How can a nanobody grip a mostly helical surface where greasy side chains lie among charged ones? It has to cover the former without stranding the latter away from water. The target here is a KEOPS complex Pcc1-like subunit from a Candidatus Bathyarchaeota archaeon.

Target sequence: MERVDPSGPVYAEITIDLPGDLADVMEGSLAPEVERPTSERSQVEVVAGEGKLVIRIKASDVAALRAAVNSYLRWVGAILDVVGSIE

Starting nanobody: QVQLVESGGGLVQAGGSLRLSCVVSGSISGTTIMGWYRQAPGKQRELVAAIFRNGHAQYVDSVKGRFTISKDNAKKTVYLQMNSLKPEDTADYFCNLLRLNDDVSNVWGQGTQVTVSS

Predicted complex (target, then binder):
Amino acid sequence: MERVDPSGPVYAEITIDLPGDLADVMEGSLAPEVERPTSERSQVEVVAGEGKLVIRIKASDVAALRAAVNSYLRWVGAILDVVGSIE
Amino acid sequence: QVQLVESGGGLVQAGGSLRLSCVVSGSISGTTIMGWYRQAPGKQRELVAAIFRNGHAQYVDSVKGRFTISKDNAKKTVYLQMNSLKPEDTADYFCNLLRLNDDVSNVWGQGTQVTVSS
């Protein structure tokens, strides 16, 4: 049984299946923001490959994790809205 | 404070070419997509071309092969080269930046008119 440490870090991984080269485009589009908005209480890695976008989040607590997840999904949505306008 | 200034519009005969420029005044930090949109009278504004931070470009089908979007990060300028212009390309053309920061925001220019005569 995996023990949760209330004072230790929490983790999330988000995997999004994206068509064609869109995963690579998304990774590049998110990369600079990973450095700024999440450095205080979370660390985020964004990786693309094989039609998947993977966002890995390490946060100091659940509130920080929730904040980071919400931000990245909102940013992904905004970029996808632009892509959808092209097609 | 970020402002966009478009230039390069005008009147051109069908088959001709124009090059639009969009100069960004202020910081481009957080900008992930730069784009050109257009709006013809009585129609909704539509995306024409977008260039992503990694340099990839995408185009609406009606302009593929005729228009090229590009950017110069050092000059904080985005370009739209428009070749083989058609009367249906007549519109106000707007530069746009999509910025990711604490909040998602779009920055718009005031537009530059392109008129293509037959």

Numbering runs sequentially along each chain, without an antibody scheme. The structures are models, so every effect on binding is a prediction and none is a measurement. Each step edits the incumbent, the best nanobody so far.

Problem: What follows from serine in place of Thr32 (CDR1), lysine in place of Gln58 (CDR2) and proline in place of Leu100 (CDR3)?

Solution: The variant is inferior by the score and is dropped. Lys58 gains a salt bridge to target Asp21, but position 32 stops hydrogen bonding to target Ser29, and position 100 leaves target Glu33. The losses may outweigh the gain.

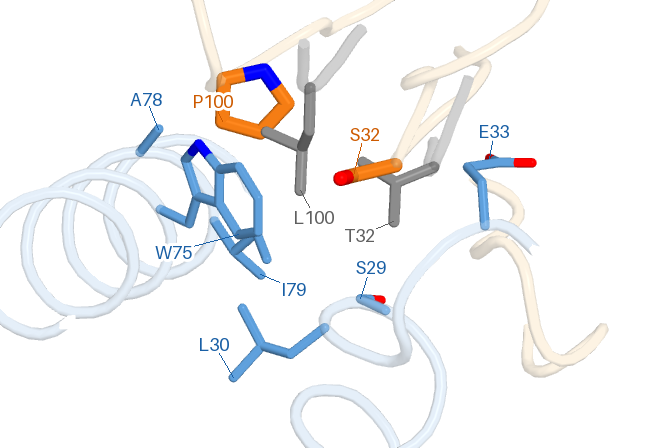
Proline in place of Leu100 and serine in place of Thr32 near target Ser29, Glu33 and Trp75, with old side chains gray, new ones orange and target residues blue. Here and below, any dashes link polar atoms that lie close in one sampled model; the text counts only contacts that most of the models share.

Problem: How does glycine in place of Asn101, in CDR3, fare?

Solution: It is superior by the score and becomes the incumbent. Asparagine only grazes target Glu33 and Trp75, whereas glycine hydrogen bonds to both through its backbone. The backbone of binder Asp102 also reaches target Arg74. Shedding the side chain probably lets the loop settle closer.

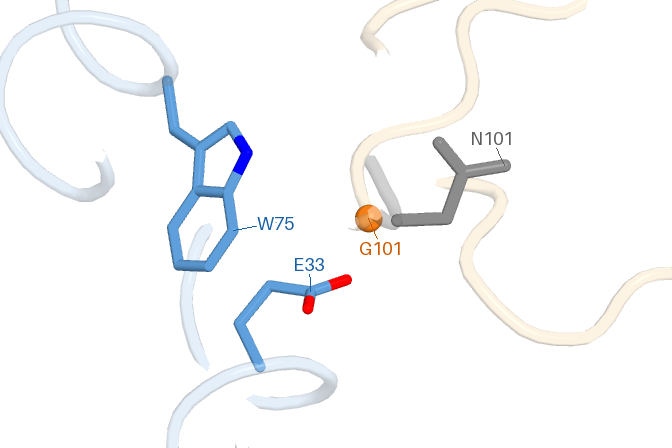
Glycine in place of Asn101, with target Glu33 and Trp75.

Problem: What about valine in place of Leu98 and alanine in place of Gly101, both in CDR3?

Solution: By the score, the pair is inferior. The shorter valine loses target Ala78 and only brushes target Val82, while alanine gives up glycine's backbone bonds. Either could be responsible.

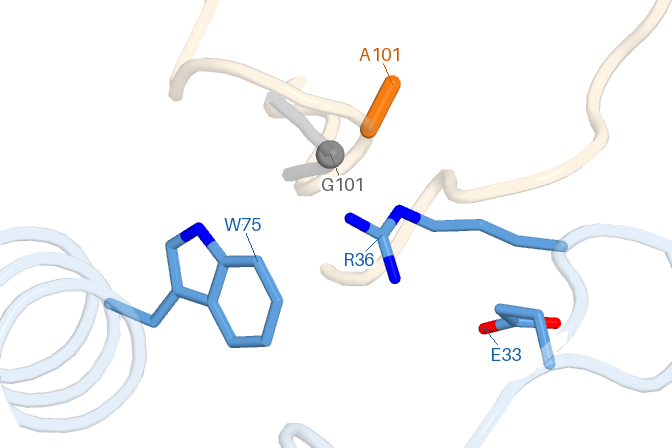
Alanine in place of Gly101, with target Glu33, Arg36 and Trp75.

Problem: And leucine in place of Gly101, alone?

Solution: This too is inferior by the score, so glycine stays. The backbone bond to target Trp75 survives, but the one to target Glu33 goes, suggesting that a side chain hinders the loop's approach.

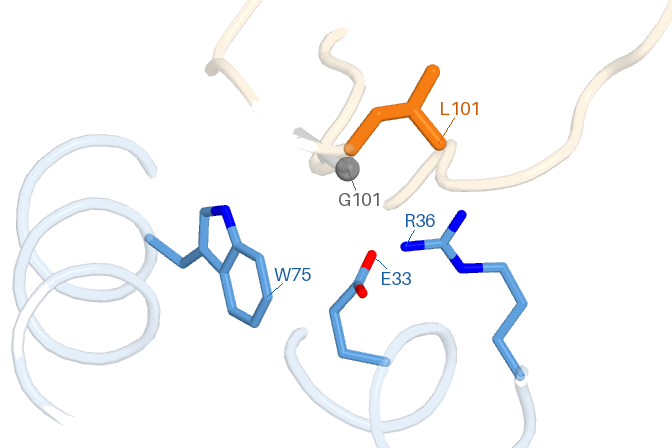
Leucine in place of Gly101, with target Glu33, Arg36 and Trp75.

Problem: What happens in CDR2 with threonine in place of Phe52, lysine in place of Arg53 and phenylalanine in place of Tyr59?

Solution: The incumbent remains superior by the score. Phe52 lies against target Val25 and Val83, a hydrophobic match that threonine trades for target Gly28. Lysine keeps target Pro32 but loses Gly28, and position 59 remains peripheral. Losing the ring at 52 is a plausible cost.

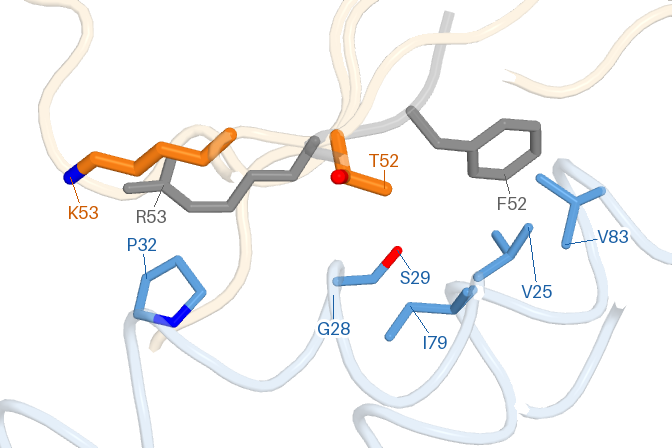
Threonine in place of Phe52 and lysine in place of Arg53, with target Val25, Gly28, Pro32 and Val83.

Problem: How does the design respond to histidine in place of Thr31 (CDR1) and tyrosine in place of Leu98?

Solution: It is far inferior by the score, and neither edit is kept. Histidine reaches target Leu30 and Trp75, and tyrosine adds target Val82. However, binder Thr32 loses its backbone bond to target Ser29, and binder Phe52 leaves target Val83. The rings may displace their neighbors.

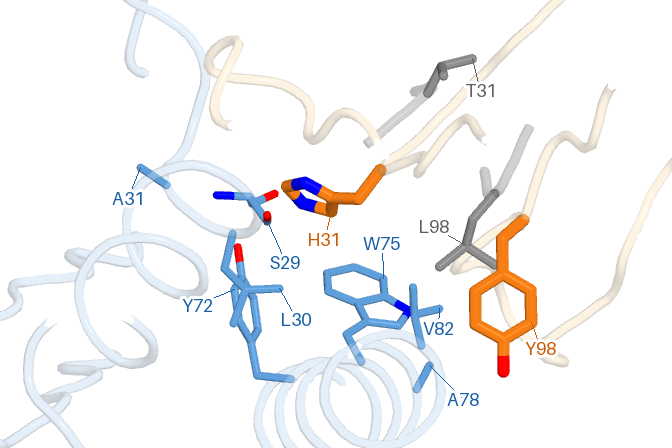
Tyrosine in place of Leu98 and histidine in place of Thr31, with target Leu30, Trp75, Ala78 and Val82.

Problem: What comes of valine in place of His56 and lysine in place of Gln58, both in CDR2?

Solution: The pair proves superior by the score and is carried forward. Valine keeps the contact with target Val25, now with a nonpolar side chain. Lysine retains target Ile86 and adds a salt bridge to target Asp21. Both suit their surroundings, though the credit cannot be divided.

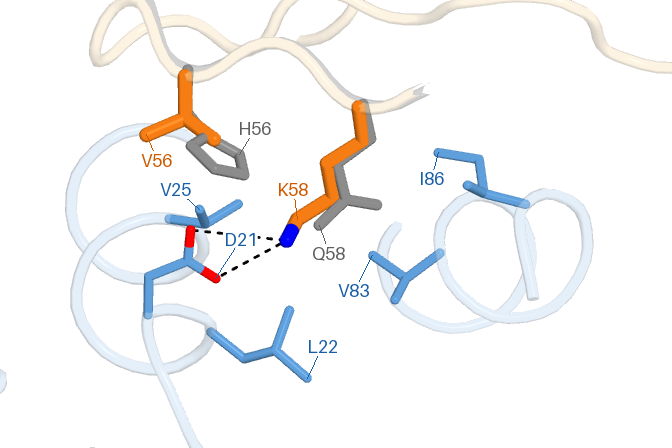
Lysine in place of Gln58 and valine in place of His56, with target Asp21, Val25 and Ile86.

Problem: How do tyrosine in place of Thr31 and glutamate in place of Asp102 (CDR3) compare?

Solution: Superior by the score, they join the incumbent. Position 31 has no stable target contact before or after, and 102 keeps its backbone bond to target Arg74. Binder Leu100 gains target Ile79, but the contacts explain little.

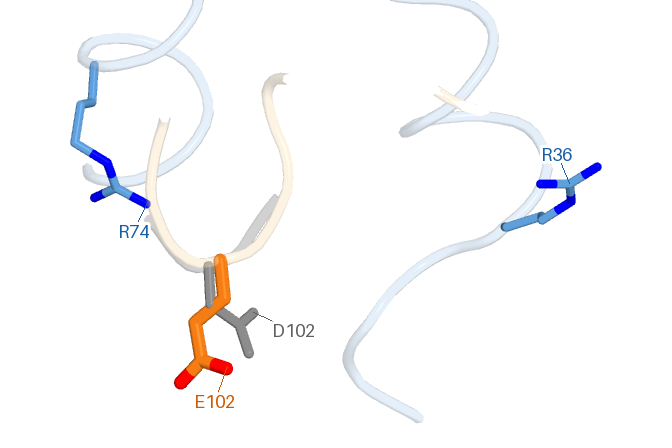
Glutamate in place of Asp102, with target Arg36 and Arg74.

Problem: What is the effect of arginine in place of Gly30 (CDR1) and tyrosine in place of Phe52?

Solution: The result is far inferior by the score and is discarded. Position 30 loses its faint touch on target Pro32 and Arg36, while tyrosine still meets target Val25 and Val83. A hydroxyl may be unwelcome there, but the contacts show no clear cause.

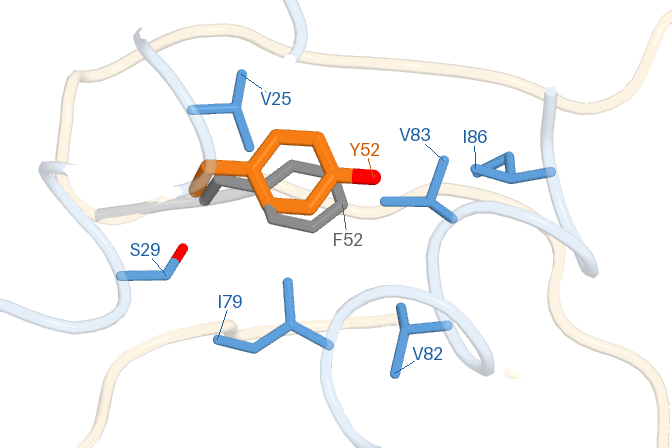
Tyrosine in place of Phe52, with target Val25 and Val83.

Problem: Does asparagine in place of Tyr31 make a difference?

Solution: It is far inferior by the score, so tyrosine stays. Asparagine bonds to the backbone of target Ser29, but binder Thr32 loses that same bond, and binder Ile33 leaves target Val82. Tyrosine may help position CDR1 without itself holding the target.

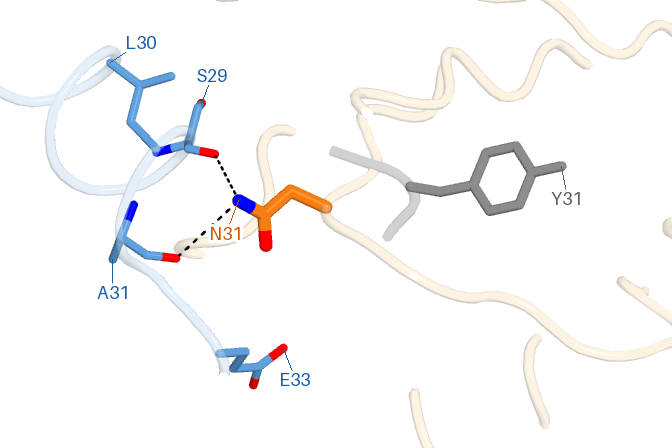
Asparagine in place of Tyr31, with target Ser29 and Glu33 and the old binder laid onto the new pose.

Problem: What about serine in place of Gly30, threonine in place of Phe52 and asparagine in place of Val56?

Solution: By the score this is far inferior, and the incumbent stands. Serine finds no lasting partner, and threonine meets target Val25, Gly28 and Ser29 but loses Val83. Asparagine trades target Val25 for a bond to the backbone of target Asp24. Polar groups probably cover this greasy patch poorly.

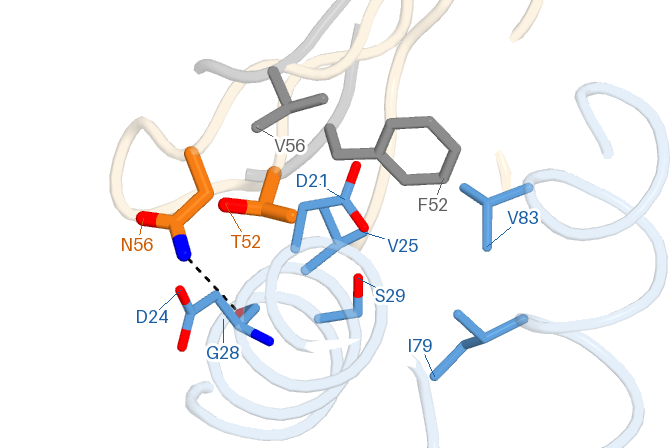
Threonine in place of Phe52 and asparagine in place of Val56, with target Asp24, Val25 and Val83.

Problem: Where do tyrosine in place of Phe52, glutamate in place of Gly101 and histidine in place of Glu102 lead?

Solution: They give a far inferior design by the score, which is set aside. Positions 52 and 102 keep their partners. Glu101 forms a salt bridge with target Arg36 but lacks the backbone bond to target Glu33, as the other side chains at 101 do.

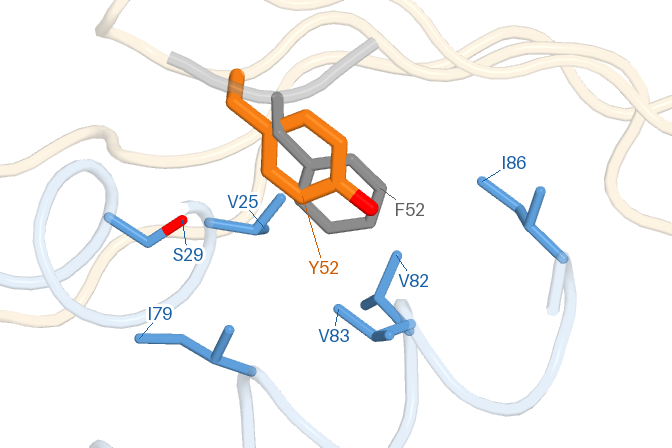
Tyrosine in place of Phe52, with target Val25 and Val83.

Problem: How do phenylalanine in place of Thr32 and arginine in place of Gly101 fare?

Solution: The incumbent is far superior by the score. Phenylalanine loses target Ser29 and finds no steady replacement, perhaps being too bulky. Arginine keeps the backbone bond to target Trp75 but loses Glu33, despite their opposite charges.

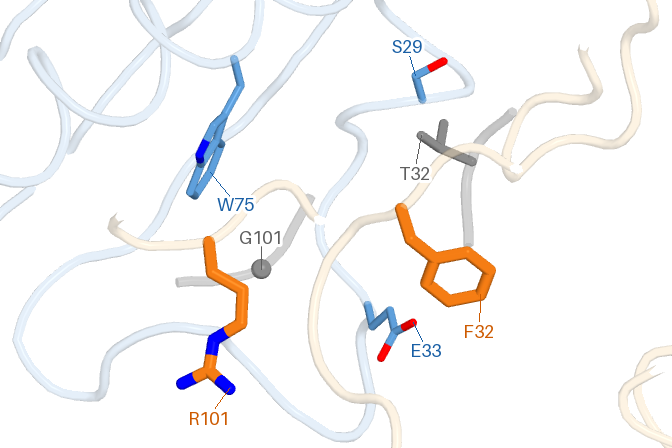
Arginine in place of Gly101 and phenylalanine in place of Thr32, with target Ser29, Glu33 and Trp75.

Problem: What results from valine in place of Thr32 and of Ile33 (CDR1), with isoleucine in place of Val104 (CDR3)?

Solution: This set is superior by the score and makes the new incumbent. Val32 gives up a hydrogen bond but rests against target Ser29 and Pro32. Val33 draws back from target Ile79 and Val82, while binder Phe52 gains Val82. Ile104 extends beyond target Ala78 to Arg74 and Trp75. Better nonpolar fit is a likely explanation, with no edit isolated.

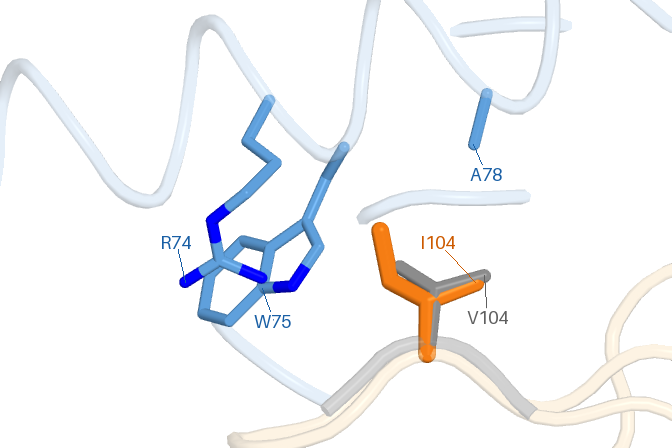
Isoleucine in place of Val104, with target Arg74, Trp75 and Ala78.

Problem: What about isoleucine in place of Asn54 (CDR2) and tyrosine in place of Glu102?

Solution: Far inferior by the score, the pair is dropped. Isoleucine touches target Val25 and Gly28 but cannot reproduce asparagine's bond to the backbone of target Asp24. Tyrosine loses the backbone bond to target Arg74. Both halves of the interface thus give up a polar anchor.

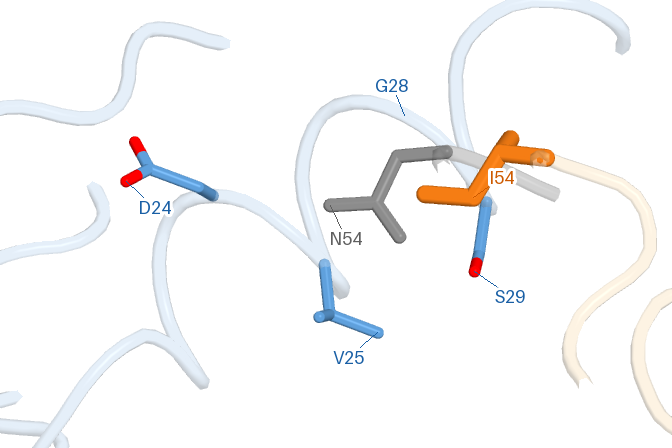
Isoleucine in place of Asn54, with target Asp24, Val25 and Gly28.

Problem: What happens with phenylalanine in place of Arg53 and of Leu100, plus glutamate in place of Ile104?

Solution: The score marks this as far inferior, leaving the incumbent unchanged. Phe100 spreads over target Leu30, Trp75, Ala78 and Ile79, and Glu104 forms a salt bridge with target Arg74 while leaving Ala78. Phe53 loses the bond to the backbone of target Gly28, and binder Asn54 loses its bond to target Asp24. The new contacts apparently fail to compensate.

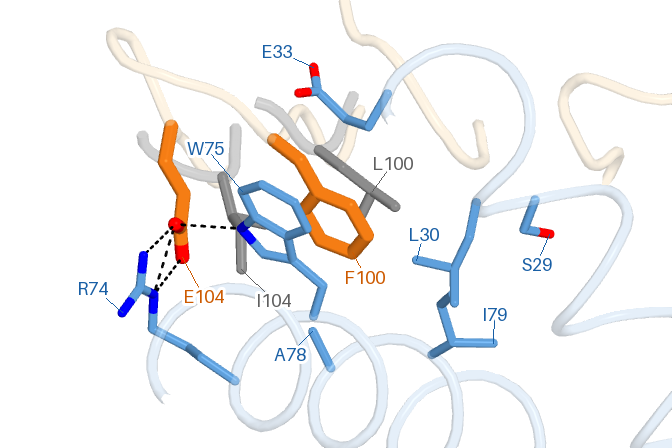
Phenylalanine in place of Leu100 and glutamate in place of Ile104, with target Arg74, Trp75, Ala78 and Ile79.

Problem: How does aspartate in place of Asn54 compare?

Solution: It is far inferior by the score, so asparagine stays. The bond to the backbone of target Asp24 disappears, contact with target Val25 fades, and binder Phe52 and Arg53 also lose contacts. Like isoleucine, aspartate lacks a side-chain hydrogen bond donor, and its charge may also repel Asp24.

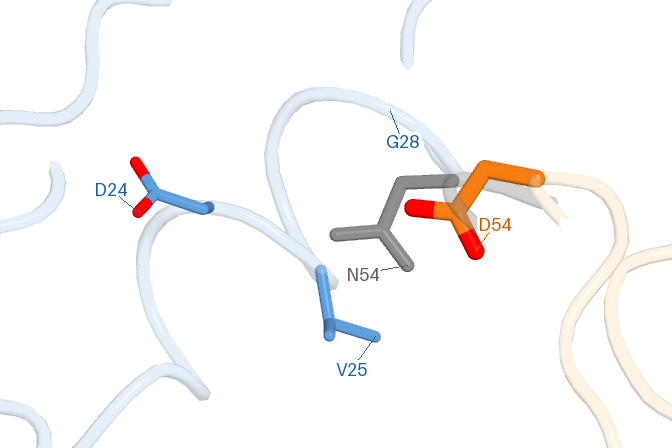
Aspartate in place of Asn54, with target Asp24, Val25 and Gly28.

The best design overall carries Tyr31, Val32, Val33, Val56, Lys58, Gly101, Glu102 and Ile104. It is far superior to the start by the score, and its interface is modeled with confidence.

Final nanobody: QVQLVESGGGLVQAGGSLRLSCVVSGSISGYVVMGWYRQAPGKQRELVAAIFRNGVAKYVDSVKGRFTISKDNAKKTVYLQMNSLKPEDTADYFCNLLRLGEDISNVWGQGTQVTVSS

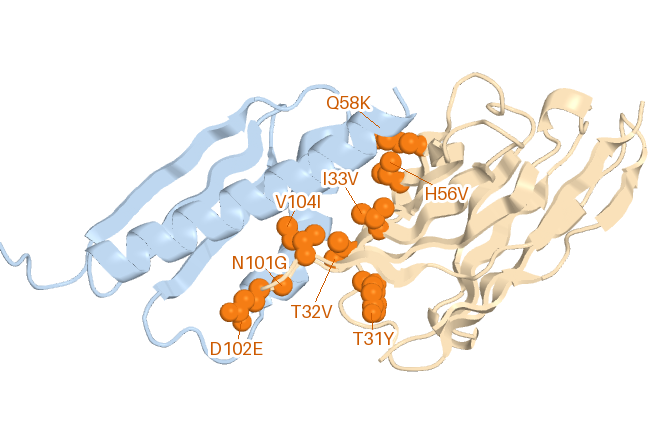
The final complex, with the target pale blue, the binder pale orange and side chains that differ from the start as orange spheres.

What does this target want? The predictions favor nonpolar cover: Phe52 and Val56 over the target's valines, framework Leu47 and Val60 against target Ile86, compact Val32 by target Pro32, and Leu100 and Ile104 around target Trp75. They favor polar anchors alongside, with Arg53 and Asn54 bonding to the backbone of target Gly28 and Asp24, and Lys58 pairing with target Asp21. In CDR3, they favor glycine at 101, whose backbone reaches target Glu33 and Trp75, next to the backbone bond from Glu102 to target Arg74.

The predictions argue against side chains at 101, aspartate at 54 and asparagine in place of Tyr31. Less directly, since other edits came along, they discourage polar replacements at 52, a bulky ring at 32 and new contacts that cost existing backbone bonds.